Changing a minibinder against a Bacillota dUTPase

The target is deoxyuridine 5'-triphosphate nucleotidohydrolase (dUTPase) from Bacillota.

Target sequence: MQLKVKRLEKSGVPPMPVAYQTEGSAGLDLAAAISEPLEINPGEVILIPTGIAVELPGPEFVGLVFARSGLSTREQLGLANGVGVIDSDYRGEIHAPLYNFGKQPRRIEPGQRVAQLVVMPICRVEVAYVTQLGESRRGEGGFGSTGRLIEPEGNVR

Starting minibinder: GREKAKAFLRLQARQLRFMKRLLANETSPGVRQILRDSIADVKYRMEVVAEKFGLEDFLADILQ

In silico complex, binder last:
């Protein structure tokens, strides 16, 4: 199966690579598509452009964007949204919302790998509106939406 | 502030539960490793933020 990748043109930014690091890698590395180094201060969230857009193989698939391995423990950087979700019909640029939860400023270099993309199968459903749901042990317990970007300490740039 | 940190921790806790559910159903060794690494990263980040804002008890409650 193929992932269609469009590399976006950006003034002063070379085309970003999208590749598995090794044959056994499960994720495609995503690089920072920036023209010059960028500093993320403690408490900041910055949307890092990746310079790419994708077309997933079909509506039975989703893209999940994870932080690059080791980013938290070595750099105290993470994805502010936890795991990014790329819908099969999204054609916009993929961004990595990096959050600096450490005590030191951190620098992102042009072309630095900041995230990875995993393409996964999903189940599609037919929606049926009902007036009652069946009973379960959990009932109405649970937590709301995951799509919101939240900064505990500062603003998004 | 402290209230924004609580909201952040709640979001991270939900993402943690989501990733744990993905891991429970995943069979690819490589994807499983990405999920394990991401789960560890989220846990670490939550602990650092909770300590910074004095929210260790709050964190314990939302992780029940």
């Amino acid at each position: 199966m193929q992932l269609k990748v469009k590399r976006l043109e950006k003034s002063g930014v070379p085309p970003m690579p999208v590749a598995y690091q090794t044959e056994g890698s499960a994720g495609l590395d995503l690089a920072a598509a920036i023209s010059e180094p960028l500093e993320i201060n403690p408490g900041e969230v910055i949307l890092i452009p990746t310079g790419i857009a994708v077309e997933l193989p079909g509506p039975e698939f989703v893209g999940l964007v994870f932080a690059r391995s080791g980013l938290s423990t070595r750099e105290q950087l993470g994805l502010a949204n936890g795991v990014g979700v790329i819908d099969s019909d999204y054609r916009g640029e993929i961004h990595a919302p990096l959050y600096n939860f450490g005590k030191q400023p951190r620098r992102i270099e042009p072309g630095q790998r900041v995230a990875q993309l995993v393409v996964m199968p999903i189940c599609r459903v037919e929606v049926a509106y009902v007036t009652q749901l069946g009973e379960s042990r959990r009932g109405e317990g649970g937590f709301g939406s995951t799509g919101r970007l939240i900064e505990p300490e500062g603003n998004v740039r | 502030g402290r209230e924004k940190a609580k909201a952040f921790l709640r979001l991270q806790a939900r993402q943690l539960r989501f990733m744990k559910r993905l891991l429970a159903n995943e069979t690819s060794p490589g994807v499983r490793q990405i999920l394990r690494d991401s789960i560890a990263d989220v846990k670490y980040r939550m602990e650092v933020v909770a300590e910074k804002f004095g929210l260790e008890d709050f964190l314990a409650d939302i992780l029940q």

All structures and binding effects described here are predicted by computation, and none has been measured at the bench.

Trial 1 makes R14T and I34A. The binder's Arg14, on helix 1, has no steady partner, while Ile34, on helix 2, rests against target Ala26, Phe66 and Gln116. Given these changes, the model would expect greatly diminished binding, and the starting design remains the incumbent. The variant cannot be placed reliably on the target. Alanine probably leaves a hydrophobic patch uncovered, though threonine could also weaken helix 1.

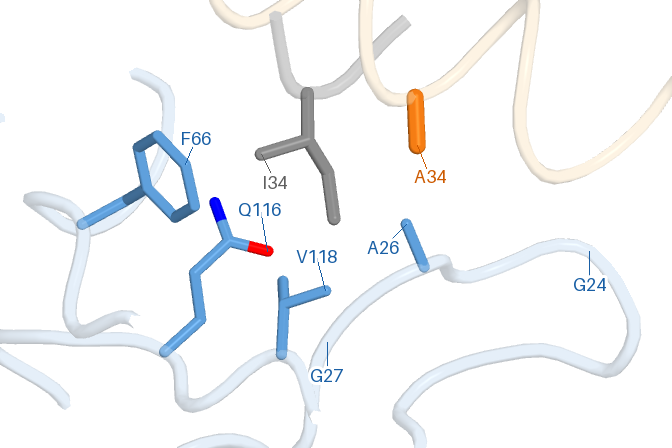
I34A is shown near target Ala26, Phe66 and Gln116, with the old side chain gray, the new one orange and target residues blue. Only one of the repeated predictions is pictured each time, with dashes for its possible hydrogen bonds; some don't hold up in repeat predictions, and the text doesn't count them.

Trial 2 makes K4R and L11Y, both on helix 1. Lys4 has no lasting contact, and Leu11 only grazes target Ala80. The predicted effect is stronger binding, so both changes pass into a new incumbent. Arg4 still finds no steady partner, but Tyr11 lies against target Asn81. Nearby, binder Gln15 trades its packing against target Gly82 for a hydrogen bond to the Val83 backbone, and binder Phe18 settles onto target Leu64 and Val83. The broad tyrosine ring may help seat the helix, although its effect is not separated from that of K4R.

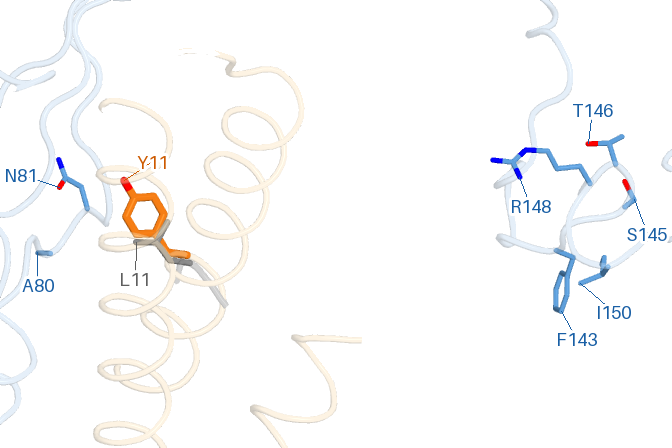
L11Y is shown with target Ala80, Asn81, Phe143 and Ile150.

Trial 3 makes Q12N and L35I. Gln12, on helix 1, hydrogen-bonds to the backbone of target Ala80, and Leu35, on helix 2, leans on target Phe66. With both applied, binding is predicted to stay about flat, and neither is kept. Asn12 and Ile35 preserve those contacts, as suits changes that conserve an amide and a hydrophobe. The pose shifts, bringing binder Leu22 onto target Leu64 and binder Val42 onto target Gly82, but also binder Arg21 close to target Arg138. That repulsion may offset the added packing.

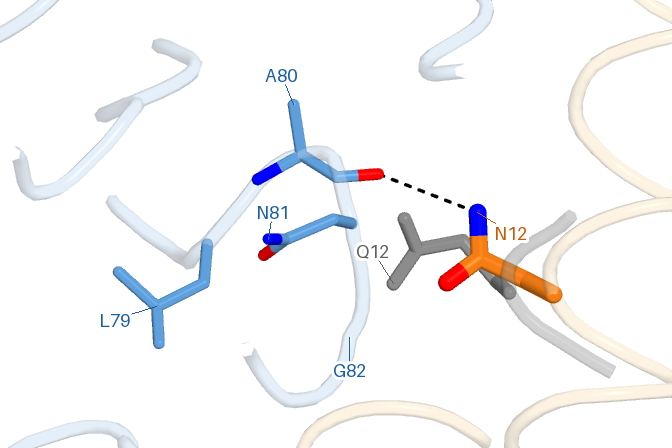
Q12N is shown beside target Leu79, Ala80, Asn81 and Gly82.

Trial 4 makes Y11F and V31D. Tyr11 contacts target Asn81, and Val31, on helix 2, sits against target Ala26 and Val118. In this variant, computed recognition of the target is far poorer, and the incumbent stands. No dependable complex emerges. A carboxylate facing nonpolar side chains is a plausible cause, but the lost tyrosine hydroxyl may matter too.

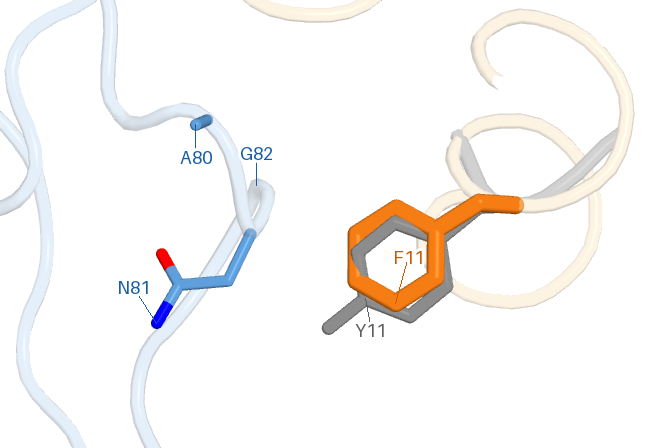
Y11F, laid onto the incumbent's pose, is shown with target Ala80, Asn81 and Gly82.

Trial 5 makes F8Y and V42K. Phe8, on helix 1, meets target Tyr99, while Val42, on helix 2, just brushes target Gly82. Per the model, the pair probably impairs recognition severely, and it is dropped. The binder's position becomes uncertain. A long, charged lysine may not fit so near the target's backbone, and the added hydroxyl at position 8 could lack a partner.

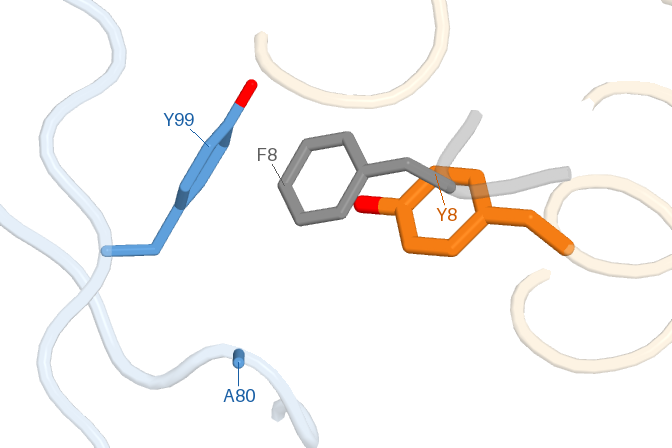
F8Y is shown with target Ala80 and Tyr99.

Trial 6 makes Q12V and V48L. Gln12 bonds to the backbone of target Ala80, and Val48, on helix 2, touches target Phe101. Given these changes, the model would expect much weaker binding, so the incumbent stays. There is no trustworthy pose to inspect, but valine cannot supply the amide's hydrogen bond, and leucine may crowd the target's ring.

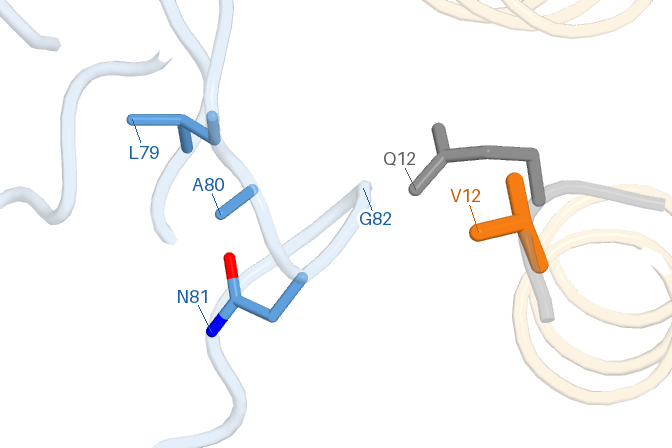
Q12V is shown along target Leu79 to Gly82.

Trial 7 makes M19I and Y44S. Met19, on helix 1, lies across target Phe66 and Val83. Tyr44, on helix 2, hydrogen-bonds to target Gln76 and rests on Phe101. The expected effect is far weaker binding, and both changes are discarded. The model finds no convincing arrangement. Serine is probably too short for either of tyrosine's contacts, and branched isoleucine may fit less well than flexible methionine.

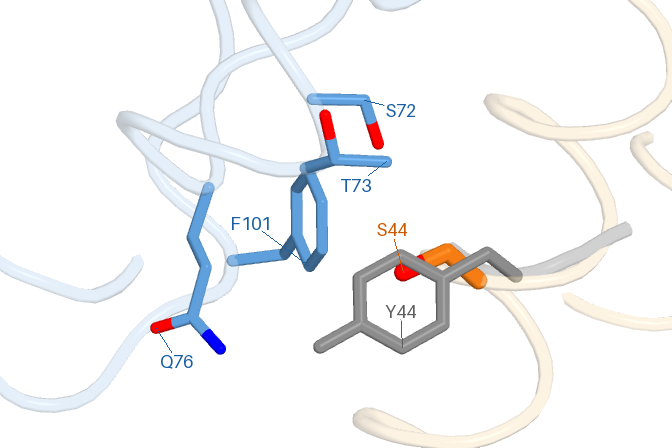
Y44S is shown with target Ser72, Thr73, Gln76 and Phe101.

Trial 8 makes M19Y and V48P, replacing the methionine on target Phe66 and Val83 and the valine on target Phe101. If these are applied, predicted binding falls steeply, leaving the incumbent in place. No clear binding mode survives. Proline lacks the backbone hydrogen that a helix uses and may distort helix 2, while tyrosine may be too bulky for the methionine's site.

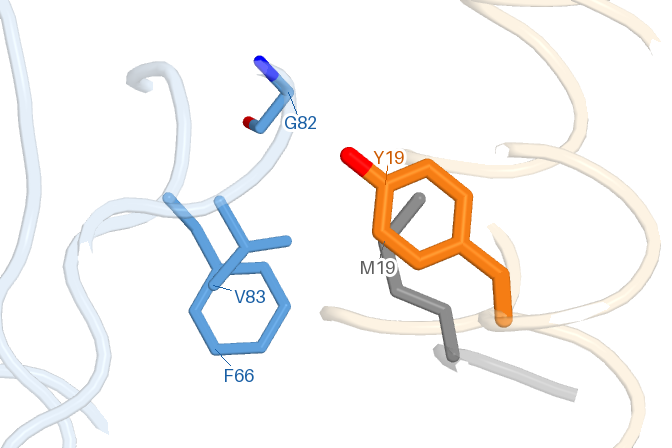
M19Y is shown with target Phe66, Gly82 and Val83.

Trial 9 combines L22K with Y44S. Leu22, on helix 1, lightly touches target Leu64 and Met120, and Tyr44 engages target Gln76 and Phe101. In this variant, modelled recognition is much poorer, and nothing is kept. The pose is again unresolved. A second loss involving Y44S casts suspicion on it, but putting lysine beside two hydrophobic residues could be costly in itself.

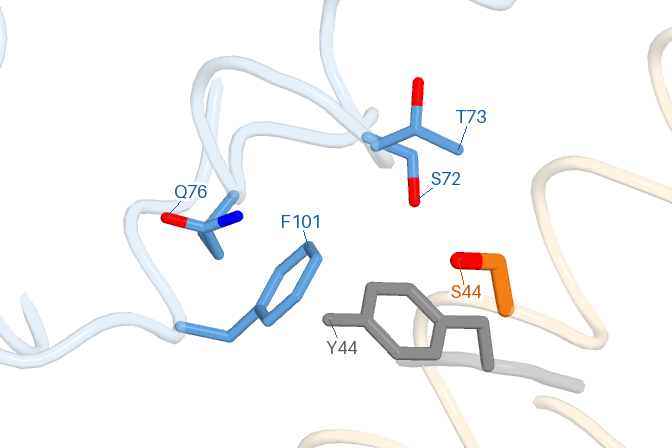
Y44S is drawn among target Ser72, Thr73, Gln76 and Phe101.

Trial 10 makes D37H and V49N on helix 2. Asp37 has only a glancing contact with target Ser69, as does Val49 with target Tyr99. Per the model, these changes probably harm recognition greatly, and the incumbent holds. The variant has no reliable placement, and such slight contacts do not explain so large a loss.

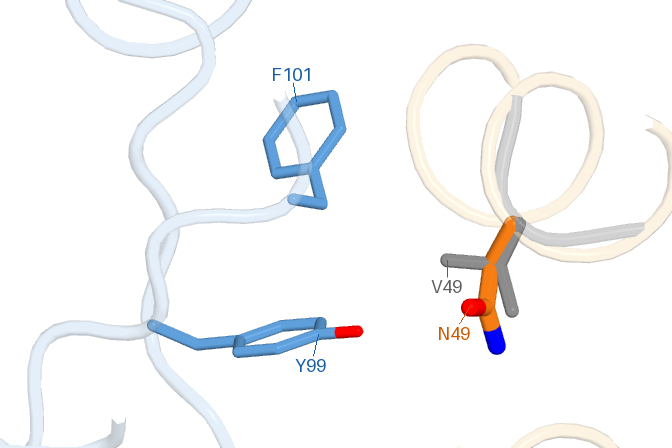
V49N, laid onto the incumbent's pose, is shown with target Tyr99 and Phe101.

Trial 11 makes G30N and D41L, also on helix 2. Gly30 skims target Ala26, and Asp41 sits against target Ser72. Given this pair, the model would expect sharply diminished binding, so it is set aside. With no credible complex, one can only infer that leucine suits the serine's polar surroundings poorly, or that position 30 has little room for a side chain.

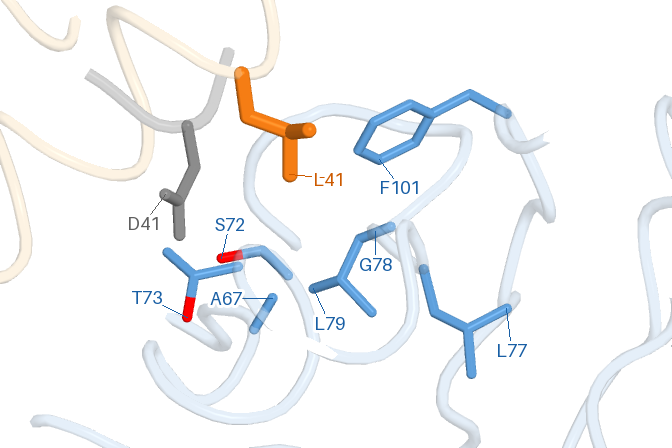
D41L is shown with target Ser72, Thr73, Leu79 and Phe101.

Trial 12 makes V31I and D41R. Val31 contacts target Ala26 and Val118, and Asp41 contacts target Ser72. The computed effect is much weaker binding, and the incumbent is unchanged. The binder finds no well-defined seat. Replacing a short acid with a long base looks the more disruptive change, though even isoleucine's extra carbon cannot be cleared of blame.

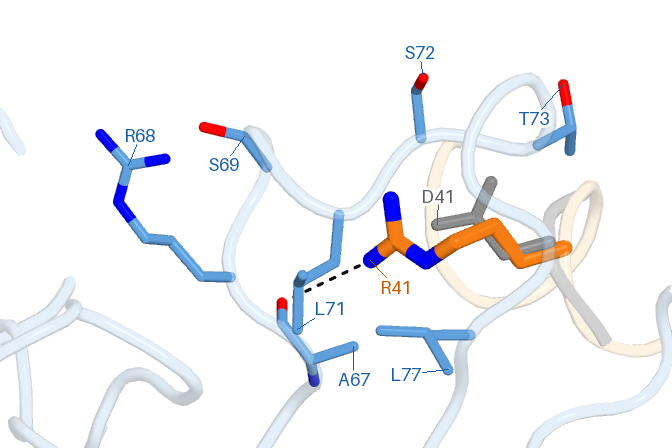
D41R is shown with target Arg68, Ser69, Ser72 and Thr73.

Trial 13 makes I34R and D41N. Ile34 covers target Ala26, Phe66 and Gln116, while Asp41 adjoins target Ser72. In this variant, predicted recognition is far poorer, and neither change is retained. Its placement is doubtful. Arginine brings charge to a largely nonpolar patch, and position 41 may need the carboxylate itself, since leucine, arginine and asparagine all accompany large losses.

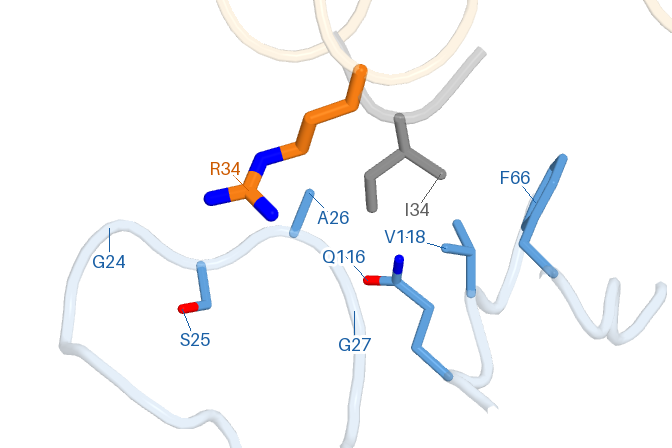
I34R, laid onto the incumbent's pose, is shown with target Ala26, Phe66, Gln116 and Val118.

Trial 14 makes F18Q and R45K. Phe18 rests on target Leu64 and Val83. Arg45, on helix 2, runs along target Gly78, Tyr99 and Phe101 and hydrogen-bonds to the Leu79 backbone. Per the model, the pair probably impairs recognition badly, and the incumbent remains. No secure pose results. Glutamine likely gives up the ring's hydrophobic packing, while lysine keeps a charge at position 45 but may not reproduce arginine's contacts.

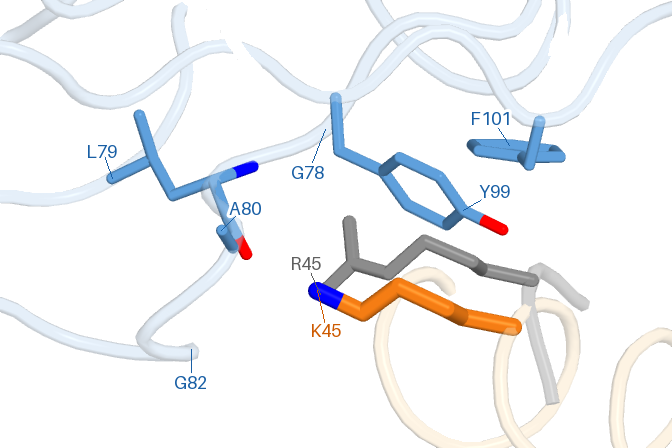
R45K is shown with target Gly78, Leu79, Tyr99 and Phe101.

Trial 15 makes V31S and L35F. Val31 meets target Ala26 and Val118, and Leu35 meets target Phe66. With these applied, binding is expected to drop a long way, so both are left behind. The model cannot settle on a complex. Serine offers less nonpolar surface than valine, and phenylalanine may overfill a site that appeared to accept isoleucine.

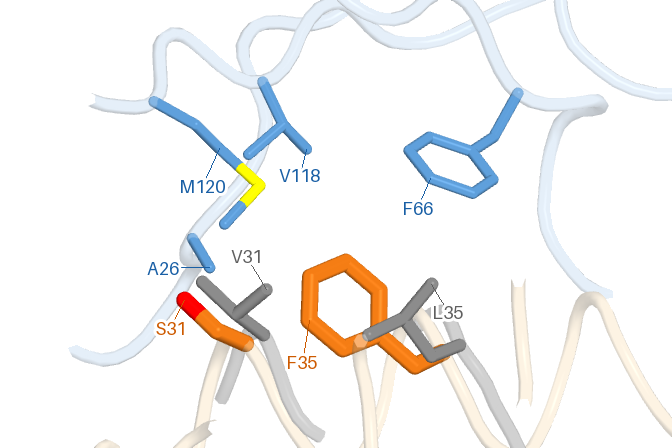
L35F and V31S are shown with target Ala26, Phe66, Val118 and Met120.

Trial 16 makes I34K and V42L. Ile34 lies on target Ala26, Phe66 and Gln116, and Val42 just reaches target Gly82. Given these changes, the model would expect heavily reduced binding, and the incumbent carries on. The bound geometry is unclear. Like alanine and arginine, lysine probably cannot replace isoleucine's compact hydrophobic bulk, and position 42 may be too tight for anything larger than valine.

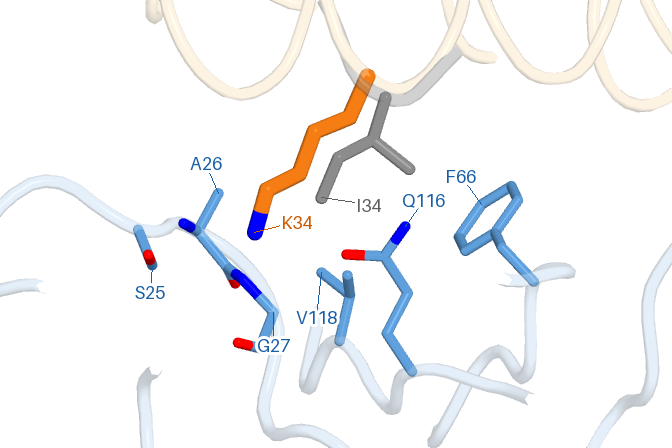
I34K, laid onto the incumbent's pose, is shown with target Ala26, Phe66, Gln116 and Val118.

Trial 17 combines Q12N with R45V. Gln12 bonds to the backbone of target Ala80, while Arg45 contacts target Gly78, Tyr99 and Phe101 and bonds to the Leu79 backbone. The predicted effect is far stronger binding, and this variant becomes the incumbent. The pose shifts, and Asn12 now bonds to the backbones of target Ala80 and Gly82. Val45 keeps the packing against target Tyr99 and Phe101 and gives up arginine's other contacts. Binder Phe8 gains target Ala80, binder Val42 closes onto target Gly82, and binder Asp41 hydrogen-bonds to target Ser72, although binder Val31 leaves target Ala26.

A small hydrophobe against the aromatic pair may let the helices settle where the shorter amide bonds well. Q12N made little difference alongside L35I, which points toward R45V or the combination, but neither change is tested alone.

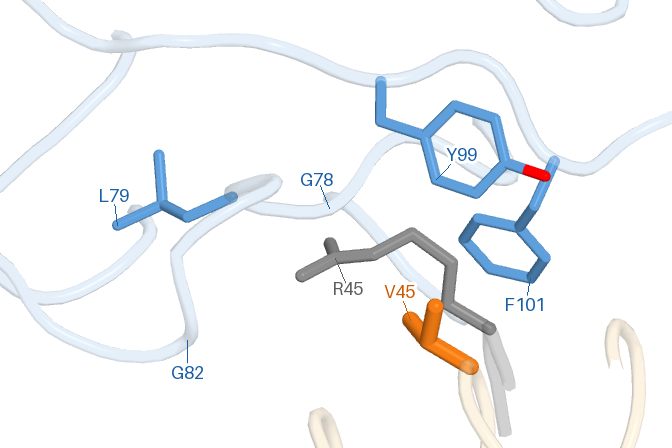
R45V is shown with target Gly78, Leu79, Gly82, Tyr99 and Phe101.

Trial 18 makes R14L and S38V. In this incumbent, Arg14 lies against target Phe143 and Ser145 and bonds to the latter's backbone, while Ser38, on helix 2, touches target Phe66. If both are applied, modelled binding goes down sharply, and neither is adopted. No reliable pose remains. Leucine cannot make arginine's hydrogen bond, and valine may be too wide for the serine's place.

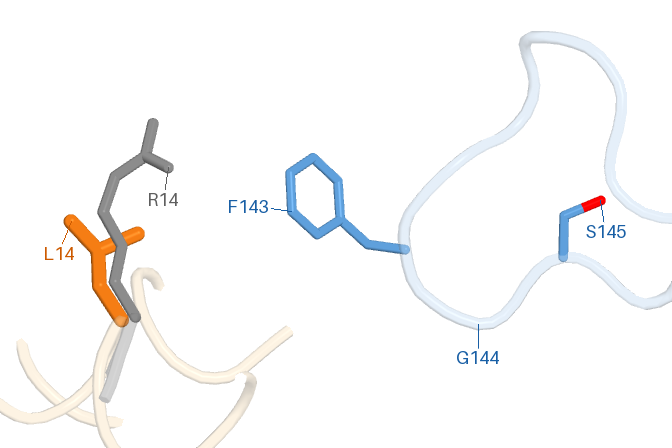
R14L is shown with target Phe143, Gly144 and Ser145.

The best design overall is that of trial 17, carrying K4R, L11Y, Q12N and R45V. It is predicted to bind far better than the starting design, with a confidently modelled interface.

Final sequence: GRERAKAFLRYNARQLRFMKRLLANETSPGVRQILRDSIADVKYVMEVVAEKFGLEDFLADILQ

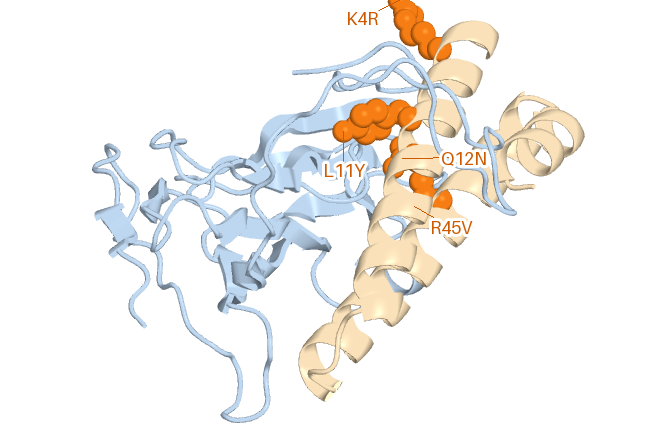
The whole final complex is shown with the target pale blue, the binder pale orange and the side chains that differ from the start as orange spheres.

The predictions favor a binder that covers two hydrophobic patches. Binder Phe18, Met19, Leu22, Val31, Ile34 and Leu35, with the small Ser38, cover the surface around target Leu64, Phe66, Val83 and Val118. Binder Phe8 and Tyr44, with compact valines at 45, 48 and 49, gather around target Tyr99 and Phe101. Between the patches, the favored design uses the amides of Asn12 and Gln15 to bond to the target backbone from Ala80 to Val83, sets Tyr11 against target Asn81, and pairs Asp41 with target Ser72. It also holds the target's C-terminal stretch, with binder Phe8 and Tyr11 on target Ile150, binder Arg14 on target Phe143 and Ser145, and an untested salt bridge from binder Lys52 to target Glu153.

Because every change came paired, the preference at any single position is an inference. Taken together, the predictions argue against charged or small polar residues in place of the binder's interface hydrophobes, extra bulk at positions 35, 38, 42 and 48, proline within a helix, and loss of the hydrogen-bonding groups at positions 12, 14 and 41.